# Antibody contacts with MutT

The target is the DNA mismatch repair protein MutT from Paenibacillus.

Target sequence: MNKWTGCAAVCMNELHELLMVRARGIDGWLVPSGSLEVNETTEECCIRETREETGYEVEIVKQLYLKQKTTSTGIEIRTFYYEVKLVGGKVNIDDPDKDIYSVAWFSIDELNKITYAYEEDKDFLIEHVKKNQ

Starting antibody Fv, with heavy chain (HC) and light chain (LC) each numbered sequentially: VH: EVQLQESGPSLVKPSQTLSLTCSVTGDSVTRNGWSWIRKFPGNKLEYMGYIYYSGRTAYHPSLKSRISITRDTSKNQYYLQLNSVTTEDTATYYCARRSLNYWGQGTSVTVSS VL: DIVLTQSPATLSVTPGDSVSLSCRASQSVLRGTHWYQQKSHESPRLLIKYSKVLESGIPSRFSGSGSGTDFTLSINSVETEDFGMYFCQQKFSSPWTFGGGTKLEIK

The predicted pose of the binder on its target:
Amino acid sequence: MNKWTGCAAVCMNELHELLMVRARGIDGWLVPSGSLEVNETTEECCIRETREETGYEVEIVKQLYLKQKTTSTGIEIRTFYYEVKLVGGKVNIDDPDKDIYSVAWFSIDELNKITYAYEEDKDFLIEHVKKNQ
Amino acid sequence: EVQLQESGPSLVKPSQTLSLTCSVTGDSVTRNGWSWIRKFPGNKLEYMGYIYYSGRTAYHPSLKSRISITRDTSKNQYYLQLNSVTTEDTATYYCARRSLNYWGQGTSVTVSS
Amino acid sequence: DIVLTQSPATLSVTPGDSVSLSCRASQSVLRGTHWYQQKSHESPRLLIKYSKVLESGIPSRFSGSGSGTDFTLSINSVETEDFGMYFCQQKFSSPWTFGGGTKLEIK
């Protein structure tokens, strides 16, 4: 069975805005995310993908949940979602493999209006922002 | 402008070690990832492996016992070492950024006694 | 390993023709395939990422499509500089693999 394992970073700033990106080849906004590399933990993956896609340095706070789904073509997807805290860096898109072209912080009102790359993330992300006000 | 250039021997004897150098300009080997690819006679391409900015490596499973990819950050170079070569390792060897949007010009290596 | 089978092996066309090159994967690949052109005595050149995203600087006559296991590179109105080898690639599963190539040649 084809399997894909990856990570996703749920990062809020001091204004309670959520960090999101846009990637070529994917319609809509998503959190910084990507596939696990060989000999990499999912926490290391989360920190690496956030740095590569946004330029921000983050630290792991806790695992929020594990998204599991099977695509229509039979690929089993496992994505580890981590709450992370911003510890440094500035916007700098340096991920040639992901082809990221936009980085933004969204307020909760904006999160209700944007188009999501993964619609199953919407309610989860909005609820996370609400609980951490 | 990112540029890569391979260098090393064009002829290696069976059972010896093939050693190649990739010199990088316009980018740093401490960023992103850096790959080796080879093209066999008959136009078959093989992705050999890479070294990532963290120093982590990943190798093609069939080469895992004989391949090593390393780097020297002070020279902005990275290296391929392939041990115990046979005539089946005869190929054109390319270095490339891991995104594969920048490639070296390639260096032809013949393994022959 | 994921095997990528390209067809046809050779495609002979006249400049101005529109063509499609096929790449079939032995199993489904997430986010599709990438496409490269290699002309004689040159290094491979990235054309298309993620099955359909055109690399910067690549003419718009090139396009890509497909999902799952079946992928296509299309060239609308082939130009003389387009002749050469075309390879597809997957980066979904290790080891990363290339197709066997399609040679686009002048009729």

All structures here are computed, and so is every verdict on whether a mutation helps, harms or preserves binding; nothing is measured.

## CDR-L1 and the heavy-chain loops

What does S to L at LC position 28, in CDR-L1, do? Computed binding goes down sharply against the starting design, our first reference. The serine hydrogen-bonds to the target's N2 through its own backbone and to the backbone of T73, while resting against T73 and I75. Leucine yields no reliable complex, perhaps because its branched, nonpolar side chain suits this partly polar spot poorly.

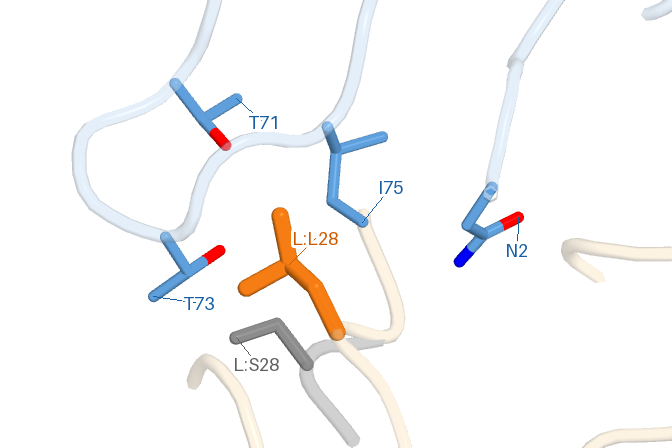
LC S to L at position 28 near target N2, T73 and I75, with the old side chain gray, the new one orange and target residues blue. Throughout, dashed lines are the polar contacts of just the one model drawn; the text counts only contacts that most of the models share.

How does Y to L at HC position 50 fare together with R to W at LC position 31? The pair is predicted to be severely damaging. HC Y50, in CDR-H2, hydrogen-bonds to target E37, while LC R31 bonds to the backbone of target R24 and lies against I26. Either loss could matter, and the variant's placement is too uncertain to separate them.

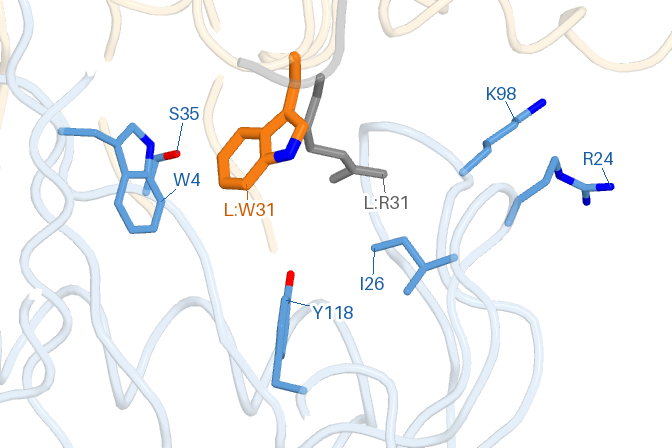
LC R to W at position 31 near target W4, R24 and I26.

What about V to I at HC position 29 with R to Y at LC position 31? This variant ranks far worse and has no dependable binding mode. HC V29, in CDR-H1, makes no lasting target contact. An aromatic ring at LC 31 may be unable to reproduce arginine's backbone hydrogen bond, but neither mutation is tested alone.

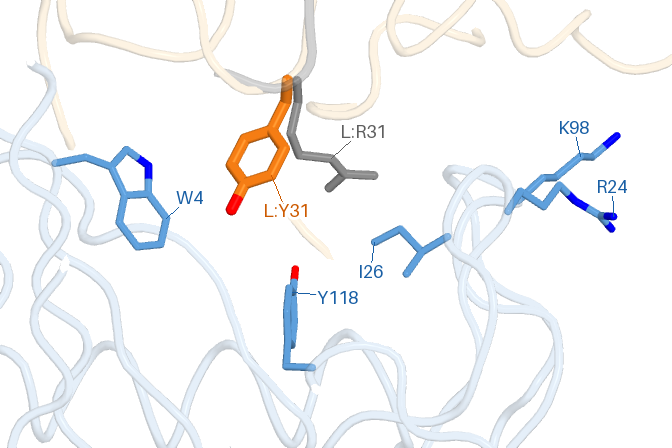
LC R to Y at position 31 near target W4, R24 and I26.

Does N to K at HC position 32, in CDR-H1, matter? It is predicted to be tolerated, ranking about level, and is not kept. Lysine preserves asparagine's contact with target P96 and adds a salt bridge to D94, while HC Y52 gains a hydrogen bond to target R48. Exposed salt bridges often repay little more than the cost of displacing water, which may apply here.

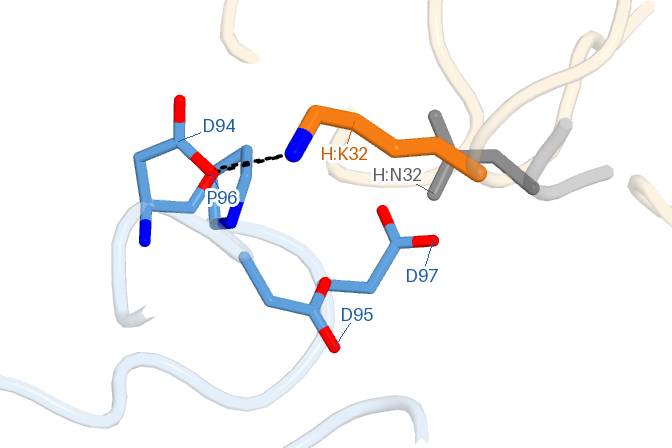
HC N to K at position 32 beside target D94, P96 and D97.

What follows from Y to T at HC position 50 alone? The variant is much less likely to bind, by the model, and cannot be placed with confidence. Threonine has a hydroxyl but is probably too short to reach target E37. Leucine, tried earlier, lacks both that reach and the hydroxyl.

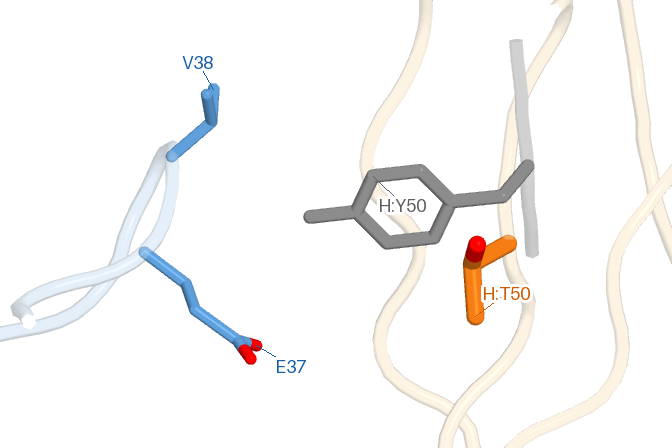
HC Y to T at position 50 near target E37 and V38.

How does L to F at LC position 30, in CDR-L1, compare? It ranks worse. Leucine sits against the target's W4, I75 and I77, a hydrophobic patch on its strands. Phenylalanine keeps these contacts and reaches T71, but LC Q27 and S28 lose their hold on target N2, and HC R31 loses its salt bridge to target D94. The larger ring may shift the antibody's seating.

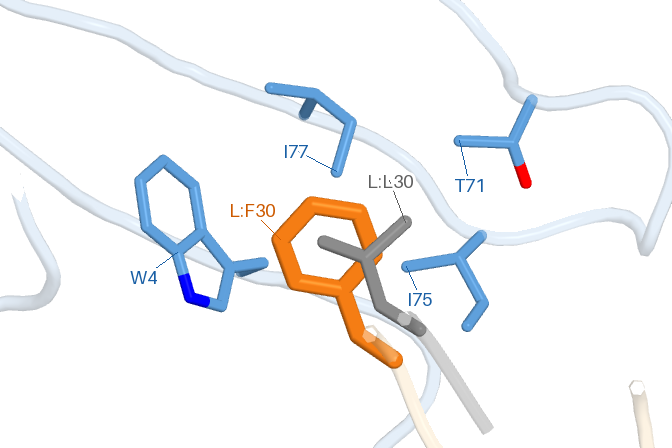
LC L to F at position 30 among target W4, T71, I75 and I77.

What happens with V to I at HC position 29 plus Y to E at HC position 52? The combination is computed to be highly unfavorable, leaving no credible complex. HC Y52, in CDR-H2, lies against R48 on a target helix. Glutamate might pair with that arginine, but could be repelled by target E37 and E52. The isoleucine, present in another poorly ranked pair, may also contribute.

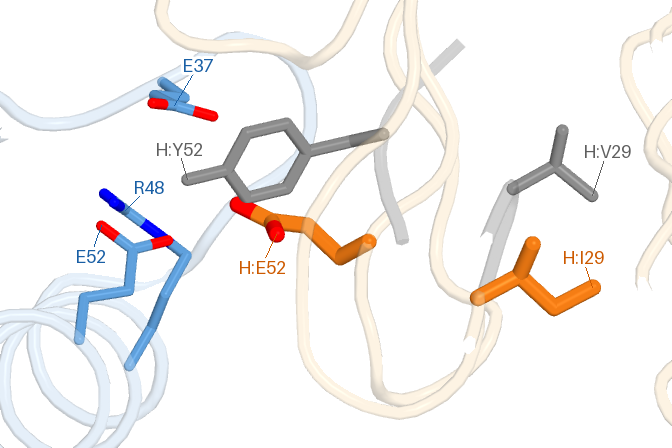
HC Y to E at position 52 and V to I at position 29, with target E37, R48 and E52.

## CDR-L2 and CDR-H3

What comes of V to I at LC position 29 with V to L at LC position 53? Computed binding goes up, and this variant becomes the reference. LC 29 only grazes target I75 before and after. In CDR-L2, leucine extends valine's contact with target R24 to G25, and LC E55 gains a salt bridge to R24, although HC R31 loses its bridge to target D94. A closer fit against this loop is a plausible cause, but neither mutation is isolated.

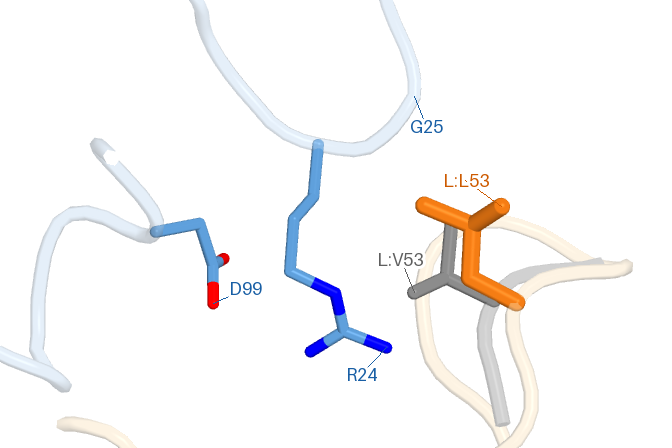
LC V to L at position 53 near target R24, G25 and D99.

How do R to P at HC position 98 and L to Y at LC position 54 fare? They rank far worse, with no trustworthy pose. HC R98, in CDR-H3, forms a salt bridge with target E37, and the backbone of LC L54 hydrogen-bonds to target R24. Proline removes the charge and constrains the loop, making it a likely suspect, though tyrosine may share the blame.

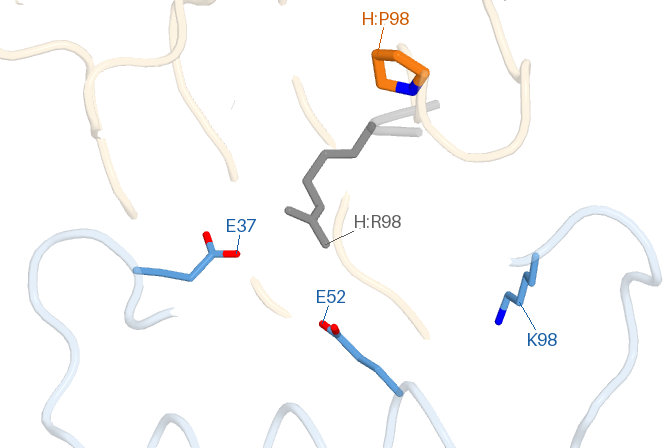
HC R to P at position 98 near target E37 and E52.

What about Y to R at LC position 50 with L to E at LC position 53? Computed binding falls steeply. Arginine replaces tyrosine's hydrogen bond to target D99 with a salt bridge, but glutamate puts a negative charge near that same aspartate and no longer touches G25. LC R31 and E55 also lose their bonds to target R24. Repulsion and a disturbed loop contact may outweigh the new bridge.

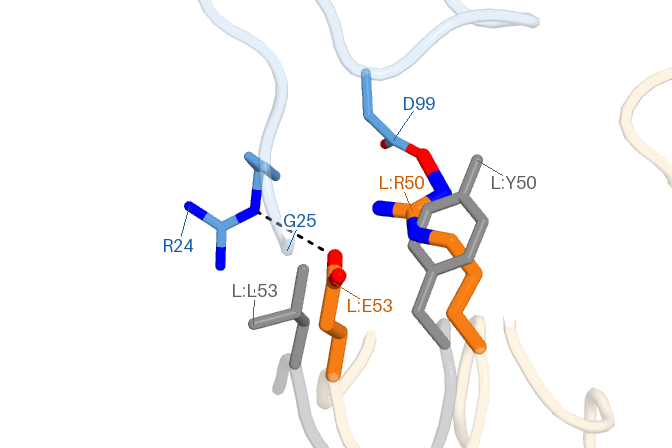
LC Y to R at position 50 and L to E at position 53, with target R24, G25 and D99.

What does N to R at HC position 101, in CDR-H3, do? It is predicted to be advantageous and joins the reference. Neither side chain touches the target consistently, and the only gain is HC A58 settling against target V38. The contacts do not explain the result, though attraction to the nearby acidic loop is possible.

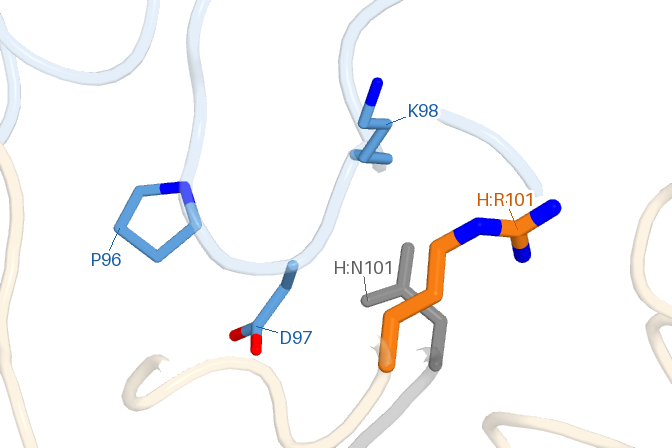
HC N to R at position 101 near target P96, D97 and K98.

## Loops facing the target's R48, N2 and D97

How does Y to V at HC position 53 fare with L to E at LC position 53? The pair is much less likely to bind, by the model, and its placement is unresolved. HC Y53, in CDR-H2, rests against the target's helical R48 and R51, a surface valine could hardly span. LC L53 covers target R24 and G25, and glutamate there already appeared in a far worse variant, so tyrosine's importance remains uncertain.

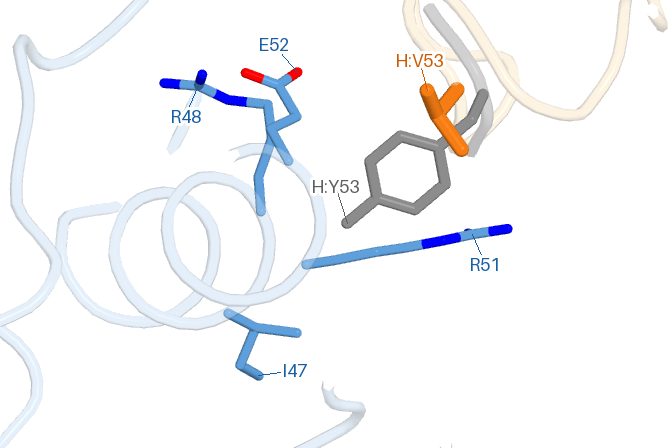
HC Y to V at position 53, overlaid on the reference pose, with target I47, R48, R51 and E52.

What does S to Y at LC position 28 bring? It is computed to be unfavorable. Tyrosine retains the backbone hydrogen bond to target N2 and the contact with I75, and also touches T73, so the contacts offer no clear explanation. Serine outranks both larger residues tried here, which suggests that a small side chain fits best.

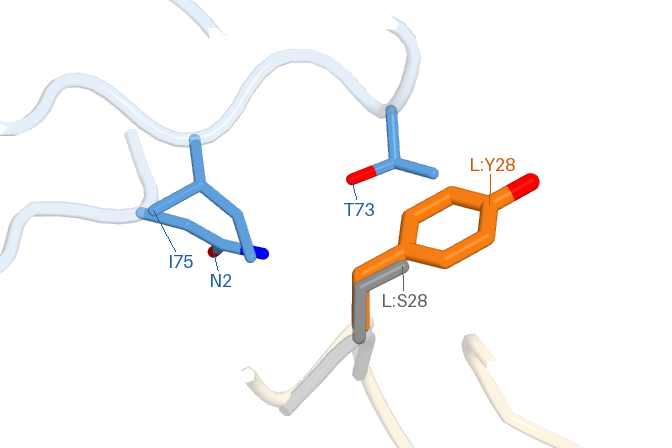
LC S to Y at position 28 near target N2, T73 and I75.

Does R to T at HC position 97, in CDR-H3, make a difference? Computed binding is essentially unchanged, and arginine stays. It only brushes target D95 and P96, while threonine brushes D97. In this reference, the position seems to contribute little.

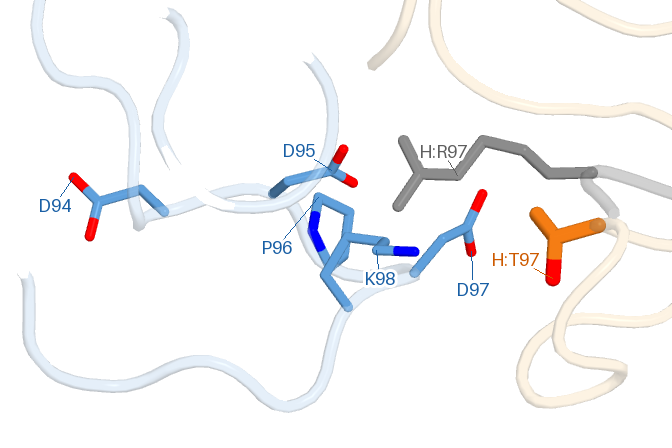
HC R to T at position 97 beside target D95, P96 and D97.

What results from L to G at LC position 53 with L to W at LC position 54? The variant ranks worse. LC 53 loses its contact with target R24 and G25, and LC 54 its backbone hydrogen bond to R24. New heavy-chain salt bridges to target E37 and E52 apparently do not compensate. Glycine's missing side chain or tryptophan's bulk could each loosen CDR-L2.

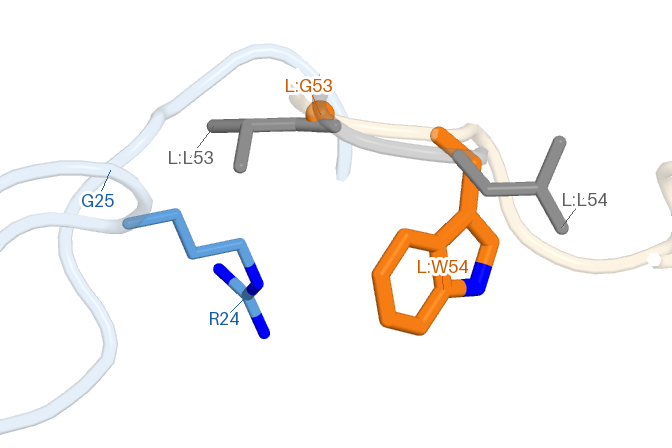
LC L to G at position 53 and L to W at position 54, with target R24 and G25.

## The loops around target E37

How does R to K at HC position 98 compare? It is computed to be favorable and is carried forward. Lysine keeps the salt bridge to target E37, and HC R56 now pairs with E37 too. The smaller charged group may leave room for that partner. The gain comes despite lysine lying near the positive target R48, and HC Y53 losing contact with that residue.

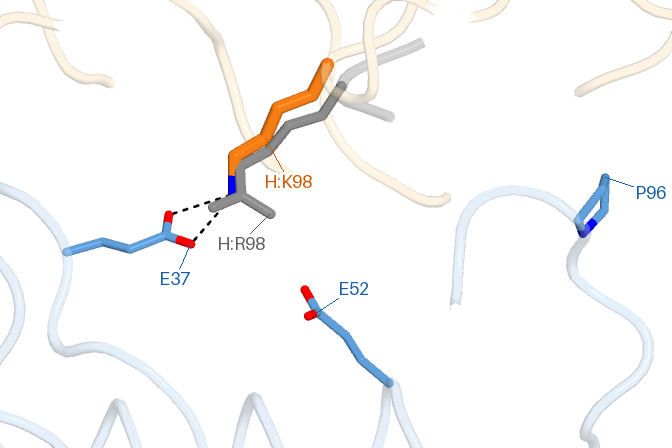
HC R to K at position 98 near target E37, E52 and P96.

What about Y to Q at HC position 52 with F to M at LC position 92? Computed binding goes up, and both mutations enter the reference. Glutamine keeps the contact with target R48 and adds a hydrogen bond to E52, while HC Y53 regains R48. A neutral amide can bond here without the repulsion glutamate might meet. In CDR-L3, methionine only skims target N2, W4 and I75, which phenylalanine pressed against. The glutamine is the more obvious explanation, but its effect is not isolated.

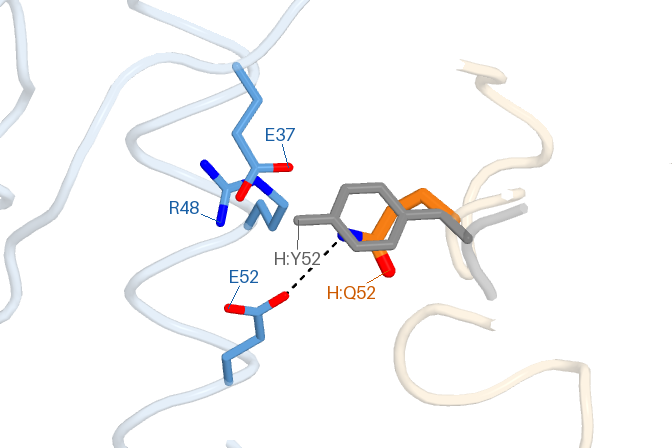
HC Y to Q at position 52 near target E37, R48 and E52.

## The whole interface

This last reference is the best design, ranking far better than the start with a confidently predicted interface. It carries HC Q52, K98 and R101, and LC I29, L53 and M92.

Final sequence: VH: EVQLQESGPSLVKPSQTLSLTCSVTGDSVTRNGWSWIRKFPGNKLEYMGYIQYSGRTAYHPSLKSRISITRDTSKNQYYLQLNSVTTEDTATYYCARKSLRYWGQGTSVTVSS VL: DIVLTQSPATLSVTPGDSVSLSCRASQSILRGTHWYQQKSHESPRLLIKYSKLLESGIPSRFSGSGSGTDFTLSINSVETEDFGMYFCQQKMSSPWTFGGGTKLEIK

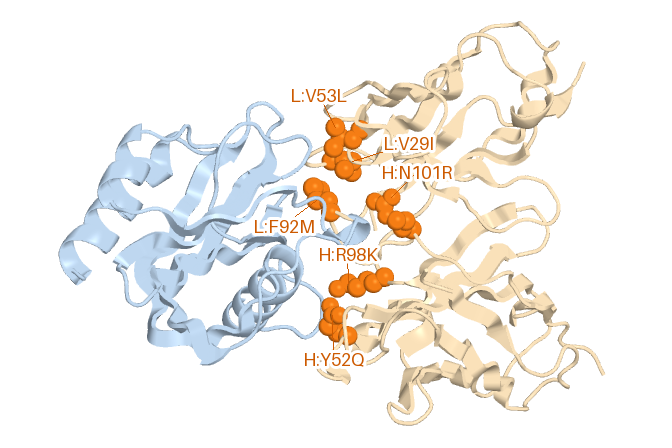
The final complex, with the target pale blue, the antibody pale orange and side chains that differ from the start as orange spheres.

The predictions favor meeting target E37 with a long hydrogen-bond donor, HC Y50, and positive partners, HC K98 and R56. On the neighboring target helix, they favor neutral polar HC Q52 and aromatic HC Y53. In the final model, HC R97 and R101 form salt bridges in the target's D95 to D97 loop, though the former was replaceable earlier.

On the light chain, the predictions favor small S28 beside target N2, and aliphatic L30 on target W4, I75 and I77. Around target R24, they favor LC R31 bonding to the backbone, LC L53 providing a nonpolar surface and LC E55 supplying the opposite charge.

They argue against shortening HC 50 or enlarging LC 28 or 30. Less certainly, because these mutations came in pairs, they disfavor aromatics at LC 31 or 54, proline at HC 98, valine at HC 53, glycine at LC 53, and negative charge at HC 52 or LC 53.